A tryptophan on a beta strand marked this site on the ThuA-like domain-containing protein, with a second tryptophan and a tyrosine nearby and acidic loops around them. A 74-residue minibinder was modelled against it. All structures and outcomes described here were predicted by computation, and none was measured.

Target sequence: MATIDRTDVLIWWEHVAHDEITDETVHRIEERVRDGMGIILLHSAKDSPVFSSLLGTTGESKWDNNGSREYLWAVDPSHPIARGLDECIEIPDAATYGEPFDIPEPDSLVFTSWFEGGDVFRSGVCFRHGAGKIFYFRPGDEEYPIYHHDEVRQILRNAVDWASPVESA

Starting binder: GRYTFYVTRDGERLTLELRDADGRLVDRKVADADDPRPALLRSRDRRNFFYDPRRGTLSVVGLRPARVTLRERR

In silico complex, binder last:
Amino acid sequence: MATIDRTDVLIWWEHVAHDEITDETVHRIEERVRDGMGIILLHSAKDSPVFSSLLGTTGESKWDNNGSREYLWAVDPSHPIARGLDECIEIPDAATYGEPFDIPEPDSLVFTSWFEGGDVFRSGVCFRHGAGKIFYFRPGDEEYPIYHHDEVRQILRNAVDWASPVESA
Amino acid sequence: GRYTFYVTRDGERLTLELRDADGRLVDRKVADADDPRPALLRSRDRRNFFYDPRRGTLSVVGLRPARVTLRERR
């Protein structure tokens, strides 16, 4: 379904090829976000030059390819992105990310992951860059099985709605 | 902010309490000692305290740093 295909919101997701994006493309995306385009950065996109261009930090974190169970908690349930969700979503077989996470202080922390084994991660965080809204969402993998999860799809729909430019009304 | 996190054990039942620096109760949960899920307690200033019943460990994450002391009670 194309509910996340909105004209003024970019969904940015990269696997393995971060260094193949040109500086010109990175700069163009940064300009569009500064001018009001929303952006949703997924999973490994925290390692993209797009991420560091928008946020000014490396996005580095701990990670471990261990297949642990992830408990994704809606820790700010009043936030629009958390609308209509259970308090906790269980995600089997996730690669673990862990704090510290090299990001600026977010405007909002919507989701936190707790991974079996004890690592925690700020897995749903909001920022702004100029007039544009940014949402980073950690859950995902290379084959996208998580993005068929009904509640994950609801999170992404909520995020697109939240990040849509206000002047479109 | 400074917090103390109390764990009271009664067999398989845990009573978890988060108290602020003034000793006021901020949050309270009952949990099973065998639960694979963490228990989440939260402060009013948006800090998240994940207690792992199986490991007996406490993890804290939020917008701003916090100090916490973990105490078991008899």

At the start, binder Pro38, Leu40, Phe50 and Asp52 covered target Trp73 and Trp114, while Arg37 lay against target Tyr71. Binder Asn48 met target Val75, and Ser59 and Val61 met target Val120. Toward the edges, binder Arg46 and Arg64 formed salt bridges with target Asp76 and Glu105, respectively. Each replacement was made in the binder, on the best design so far, called the current lead.

As a result of p.Leu63Arg, predicted affinity was neither gained nor lost. The loop leucine had packed against target Pro106, Ser108 and Leu109. Arginine instead formed a salt bridge with target Glu105 and a hydrogen bond to the Pro106 backbone. The polar gains may have just offset the lost packing, and the starting binder remained the lead.

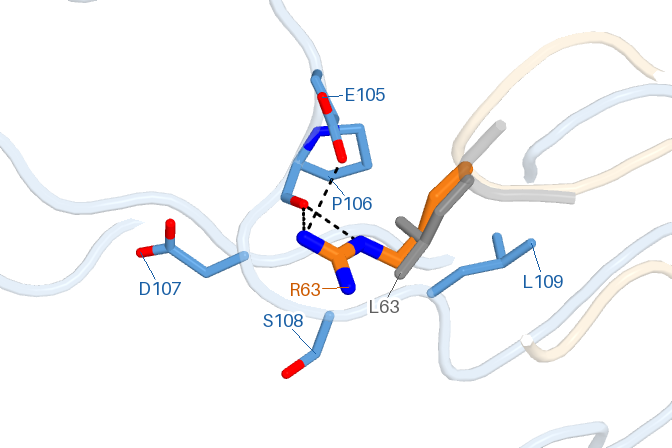
p.Leu63Arg beside target Glu105, Pro106 and Leu109, with the old side chain gray, the new one orange and target residues blue. The close-ups each come from a single predicted structure, whose polar contacts are dashed; the text goes by what most predictions agree on, which may be fewer bonds.

The p.Arg37Phe/p.Phe50Val design performed far worse than the current lead in the prediction and was dropped. Arg37 had rested on target Tyr71 from a loop, and Phe50 on target Trp73, Thr112 and Trp114 from a strand. The variant could not be placed on the target with confidence, so its contacts could not be read and neither replacement could be singled out.

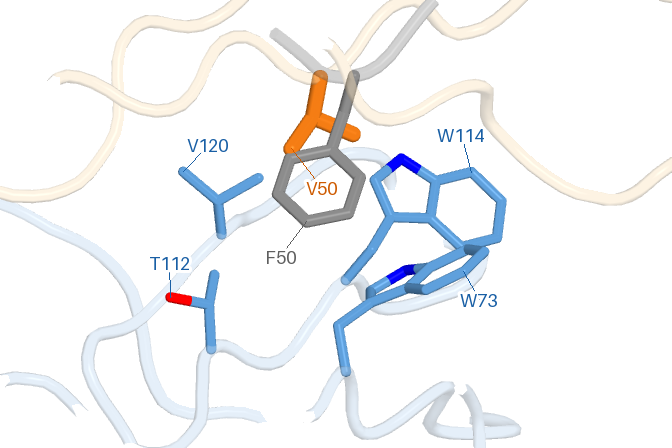
p.Phe50Val with target Trp73, Thr112, Trp114 and Val120.

The entry for p.Arg46Glu showed a binder predicted to be on par with the current lead. This strand position lost its salt bridge to target Asp76, and the glutamate found no lasting partner, while binder Val61 picked up target Glu99. The bridge apparently contributed little, as is common for solvent-exposed ion pairs. The lead was unchanged.

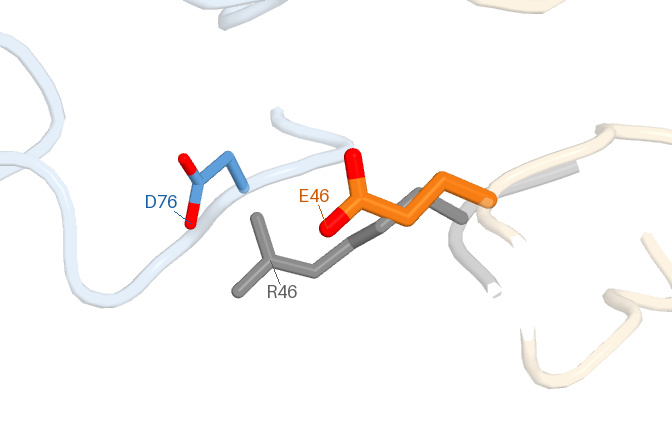
p.Arg46Glu with target Asp76.

It seemed that p.Arg46Tyr/p.Ser59Met left predicted affinity lower. Tyr46 only grazed target Asp76. On the next strand, Met59 packed against target Trp114 and Val120 but gave up the serine's hydrogen bond to the target Gly118 backbone. Binder Val61 and Leu63 also lost contact with target Arg122 and Leu109, respectively. Since position 46 had just tolerated a charge reversal, methionine was the likelier cause, though it was not tested alone. Neither replacement was kept.

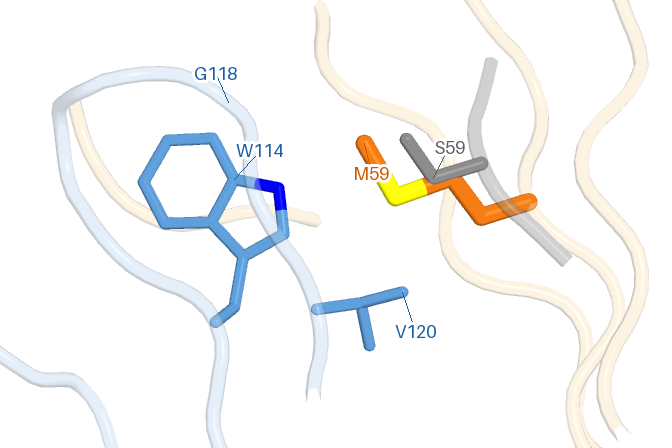
p.Ser59Met with target Trp114, Gly118 and Val120.

Our model suggested that p.Arg37Glu/p.Arg64His hindered recognition of the target. Glu37 still packed on target Tyr71 and also reached Trp73, while His64 hydrogen-bonded to target Glu105 in place of the salt bridge. Removing two positive charges and adding a negative one plausibly suited this acidic surface poorly. Both arginines were retained.

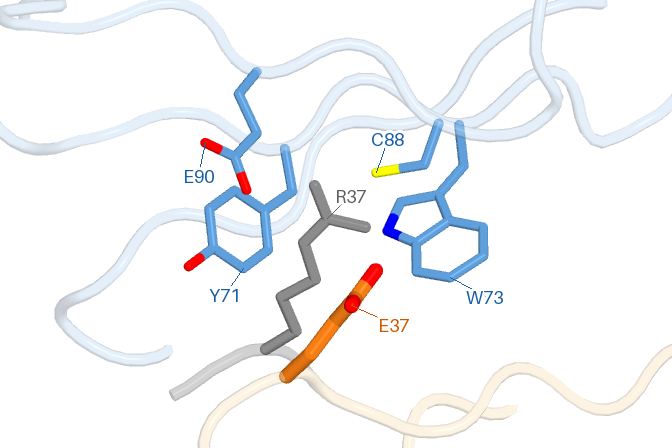
p.Arg37Glu with target Tyr71, Trp73, Cys88 and Glu90.

The p.Asn48Phe/p.Phe50His design returned a predicted gain in affinity. Asn48 had touched only target Val75, whereas phenylalanine spanned Val75 and Leu109, a hydrophobic pair well suited to a ring. Farther along the same strand, His50 kept both target tryptophans, added Val120 and hydrogen-bonded to Thr112. Either replacement could have helped, and both entered the new lead.

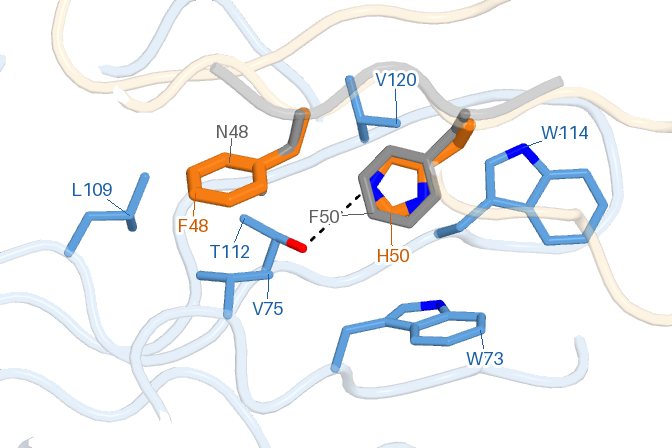
p.Asn48Phe/p.Phe50His with target Trp73, Val75, Leu109, Thr112, Trp114 and Val120.

With p.Arg47Ser/p.His50Phe/p.Glu72Arg, affinity was gained in the prediction. The restored Phe50 traded the hydrogen bond to target Thr112 for packing, and still covered target Trp73, Trp114 and Val120. The histidine's bond was evidently dispensable. Strand positions 47 and 72 made no sustained contact with the target before or after, so any effect of theirs was presumably indirect. All three replacements were carried forward.

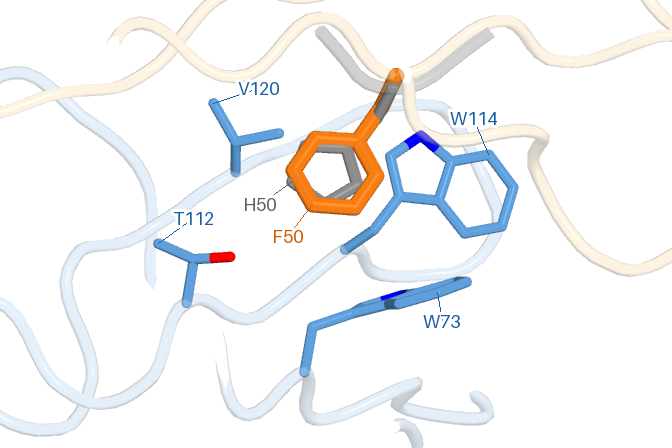
p.His50Phe with target Trp73, Thr112, Trp114 and Val120.

Against the target, p.Pro36Leu/p.Val61Glu was computed to perform worse than the current lead. Like the loop proline before it, Leu36 merely brushed the target around Tyr71 and Trp114. Glu61 kept the valine's packing partners and formed a salt bridge with target Arg122, but it also sat close to target Glu99. Repulsion there may have outweighed the bridge, and losing the proline may have loosened the loop. The design was set aside.

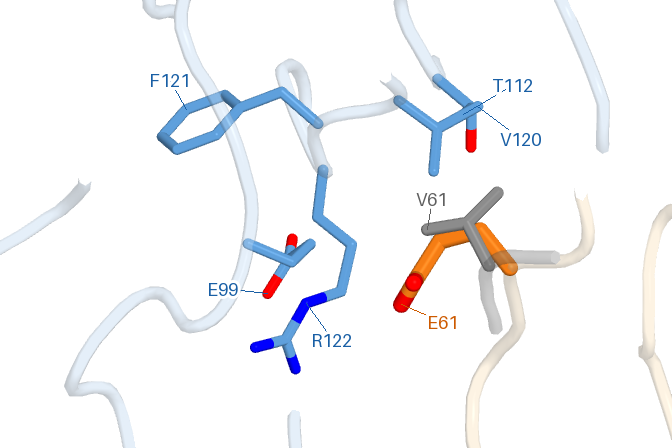
p.Val61Glu with target Glu99, Thr112, Val120, Phe121 and Arg122.

For p.Leu40Pro/p.Phe50Leu/p.Ser59Asp, the prediction was a binder likely looser than the current lead. Pro40 still met target Trp73, but proline lacks the backbone NH used in strand pairing. Leu50 retained only Trp73 of the ring's target partners, and Asp59 lost the hydrogen bond to target Gly118. Binder Phe48 also shifted off target Leu109. With several plausible causes, none could be assigned the loss, and the lead stood.

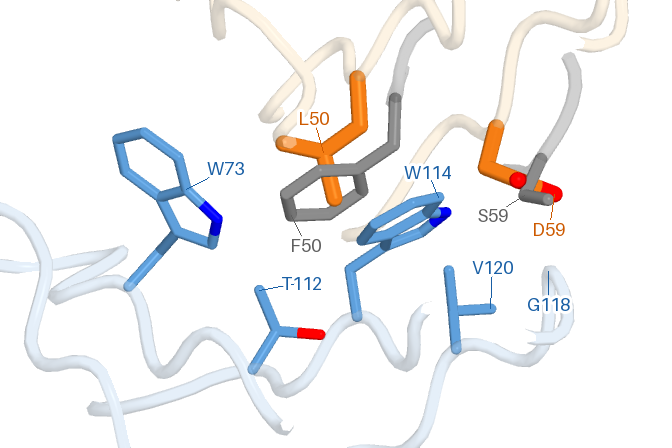
p.Phe50Leu/p.Ser59Asp with target Trp73, Thr112, Trp114, Gly118 and Val120.

It appeared that p.Leu40Tyr/p.Arg42Met left predicted affinity far lower. Tyr40 kept target Trp73 and added Val75. On the same strand, Met42 lost the arginine's hydrogen bond to the target Val75 backbone and its salt bridge with target Glu87. Binder Ser59 also let go of target Gly118. The bulky tyrosine may have disturbed the fit, but its effect was not separated from that of the methionine. Both were discarded.

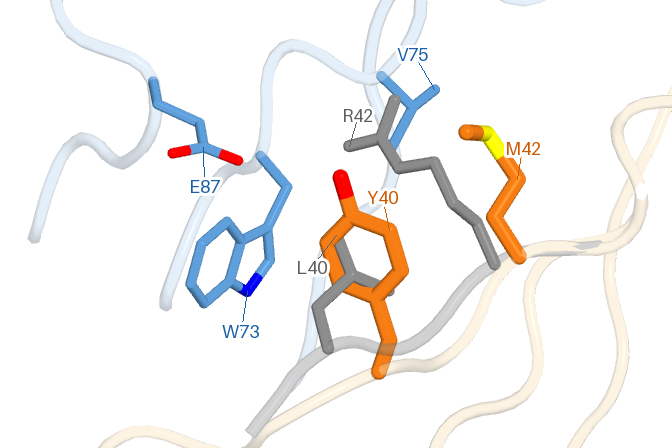
p.Leu40Tyr/p.Arg42Met with target Trp73, Val75 and Glu87.

The model suggested that p.Leu63Asn enhanced recognition of the target. Leucine had lain against target Pro106 and Leu109. Asparagine kept Pro106, packed on target Glu105 and hydrogen-bonded to target Arg122, which binder Val61 no longer touched. A short amide seemed to fit this charged edge better than leucine or the arginine tried earlier. The gain belonged to this one replacement, which joined the lead.

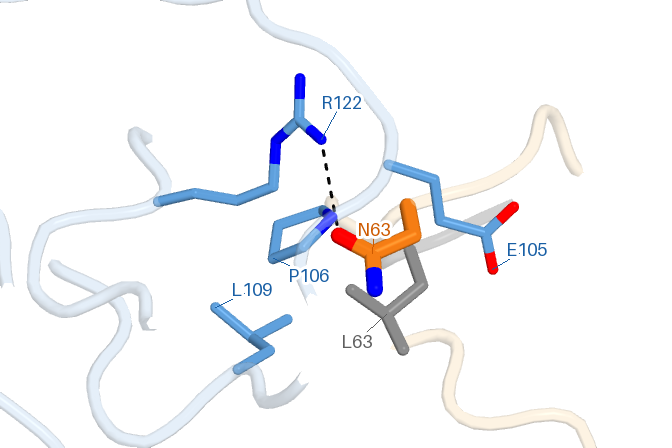
p.Leu63Asn with target Glu105, Pro106, Leu109 and Arg122.

The p.Pro36Tyr/p.Arg37Asn design returned a large predicted loss of affinity. In the lead, Arg37 had packed on target Tyr71 and Cys88 and formed a salt bridge with Glu90. The shorter Asn37 held only Tyr71, through packing and a hydrogen bond, and Tyr36 scarcely reached that residue. The binder also shifted on the target. This loop may have needed the arginine's reach and charge, the proline's rigidity, or both, and it was left as before.

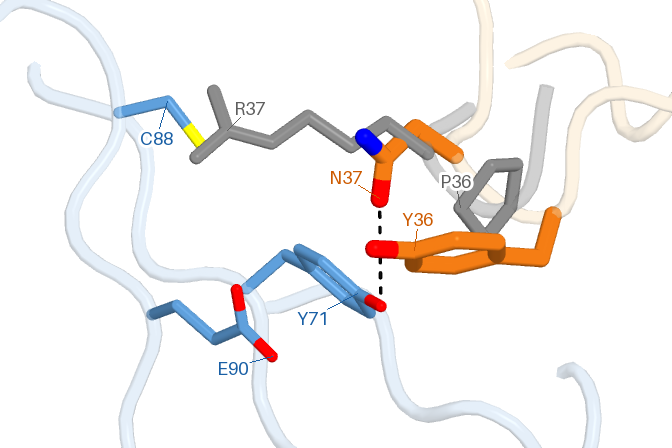
p.Pro36Tyr/p.Arg37Asn with target Tyr71, Cys88 and Glu90.

As a result of p.Arg46Glu/p.Phe48Asn, predicted affinity was lost. Arg46 had by now been hydrogen-bonding to the backbone of target Val75 and Leu109, and glutamate held neither. Asn48 kept Val75 but no longer reached Leu109. Because p.Arg46Glu alone had been neutral in the starting binder, removal of the ring was the more probable cause. The lead was kept.

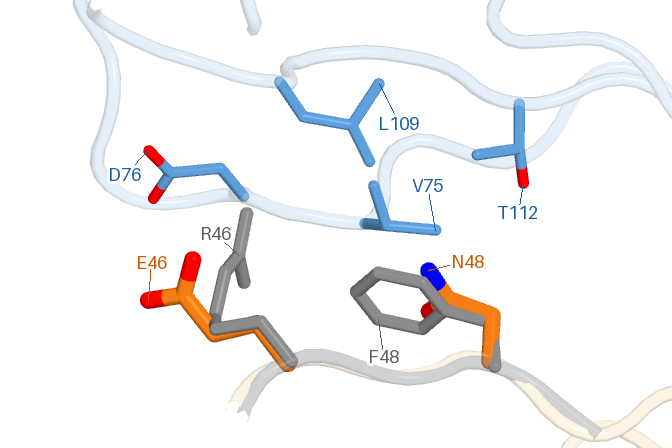
p.Arg46Glu/p.Phe48Asn with target Val75, Asp76, Leu109 and Thr112.

The p.Arg42Glu/p.Phe50Val design performed better than the current lead in the prediction. Glu42 gave up the hydrogen bond to target Val75, and Val50 kept both target tryptophans but lost Thr112 and Val120. Elsewhere, binder Arg54 gained a salt bridge with target Glu116, and binder Val61 reached target Phe121. The local contacts did not explain the improvement, although valine generally favors strands. Both replacements were adopted. In hindsight, the result cast suspicion on Phe37 and Tyr40 in the earlier large losses, though the backgrounds differed.

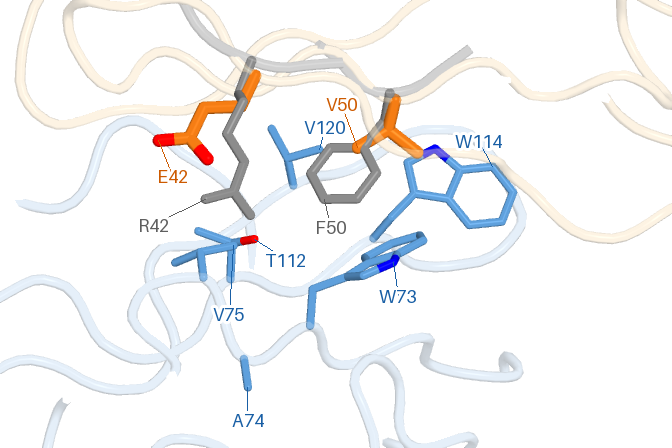
p.Arg42Glu/p.Phe50Val with target Trp73, Val75, Thr112, Trp114 and Val120.

The entry for p.Val61Leu/p.Asn63Gln showed a binder predicted to be looser than the current lead. Leu61 added target Glu99 and Arg122 to the valine's partners. Gln63, however, lost the hydrogen bond to Arg122 and only skimmed target Glu105 and Pro106, while binder Arg64 lost its salt bridge to Glu105. Lengthening both side chains may have crowded this edge. Neither replacement was retained.

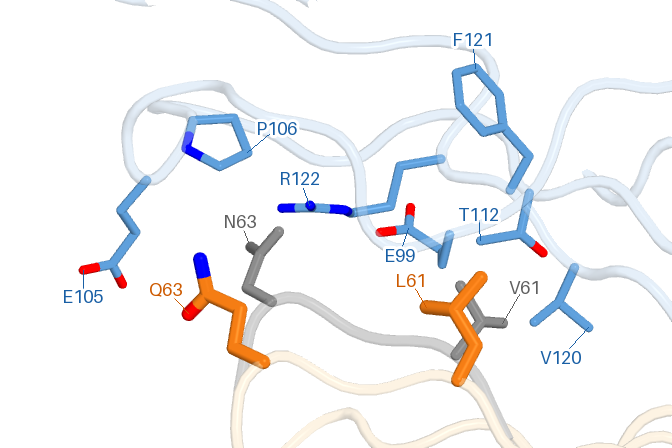
p.Val61Leu/p.Asn63Gln with target Glu99, Glu105, Pro106, Val120 and Arg122.

It seemed that p.Phe48Tyr/p.Asn63Thr left modelled affinity lower. Tyr48 packed on target Val75 and Leu109 as phenylalanine had. Thr63 lay against target Pro106 and Leu109, much like the original leucine, and lost both Glu105 and the hydrogen bond to Arg122. That loss was the more visible explanation, although a cost from the tyrosine hydroxyl could not be excluded. The lead was unchanged.

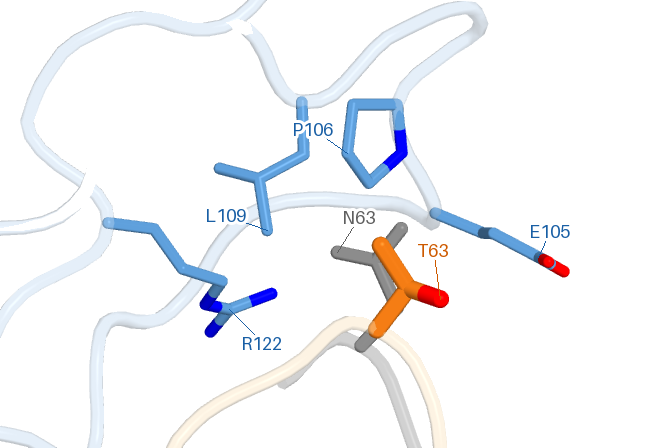
p.Asn63Thr with target Glu105, Pro106, Leu109 and Arg122.

Our model suggested that p.Arg46Gly left recognition of the target about the same. Removing the side chain abolished the hydrogen bonds to the backbone of target Val75 and Leu109 at no evident cost. This supported the view that position 46 was peripheral and that Phe48 explained the loss when the two were replaced together. The lead kept its arginine.

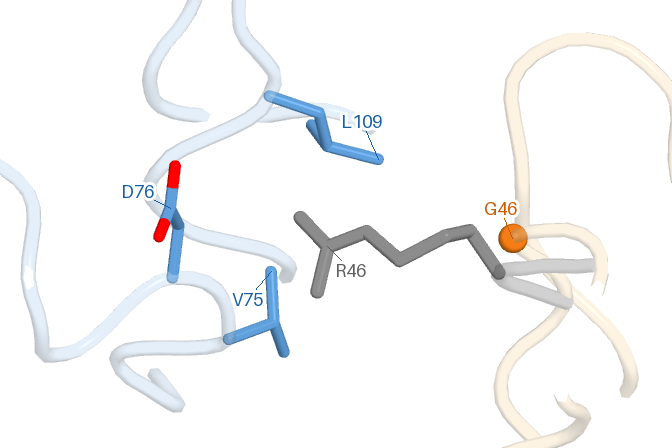
p.Arg46Gly with target Val75, Asp76 and Leu109.

The best design overall was therefore p.Arg42Glu/p.Arg47Ser/p.Asn48Phe/p.Phe50Val/p.Leu63Asn/p.Glu72Arg. It was predicted to bind far better than the starting binder, with a confidently modelled interface.

Final binder: GRYTFYVTRDGERLTLELRDADGRLVDRKVADADDPRPALLESRDRSFFVYDPRRGTLSVVGNRPARVTLRRRR

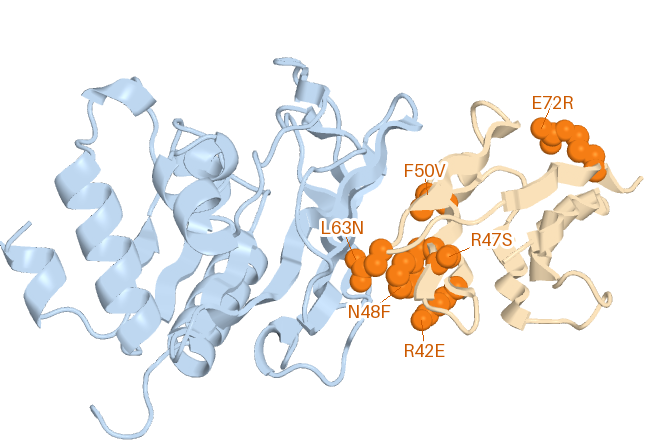
The final complex, with the target pale blue, the binder pale orange and side chains that differ from the start as orange spheres.

Taken together, the predictions favored a largely nonpolar center over target Trp73 and Trp114, supplied by binder Pro38, Leu40 and Val50, with phenylalanine at 48 spanning target Val75 and Leu109. Position 50 did not need a ring, as histidine, phenylalanine and valine each appeared in an improved design. Near target Val120, they favored compact residues: serine at 59 to hydrogen-bond to the target Gly118 backbone, and valine at 61.

At the edges, the predictions favored asparagine at binder position 63 to reach target Arg122, the only gain traced to a single replacement. They also favored keeping arginine at 37 against target Tyr71, and at 64 opposite target Glu105. Arg46 was dispensable, and the contacts of Arg42 could be given up.

The choices to avoid, inferred from designs with several replacements, were disturbing the binder's Pro36–Arg37 loop, proline or tyrosine at 40, larger residues at 59 or 61, an acid beside target Glu99, and glutamine or threonine at 63. An added contact or salt bridge was not in itself enough to improve predicted binding.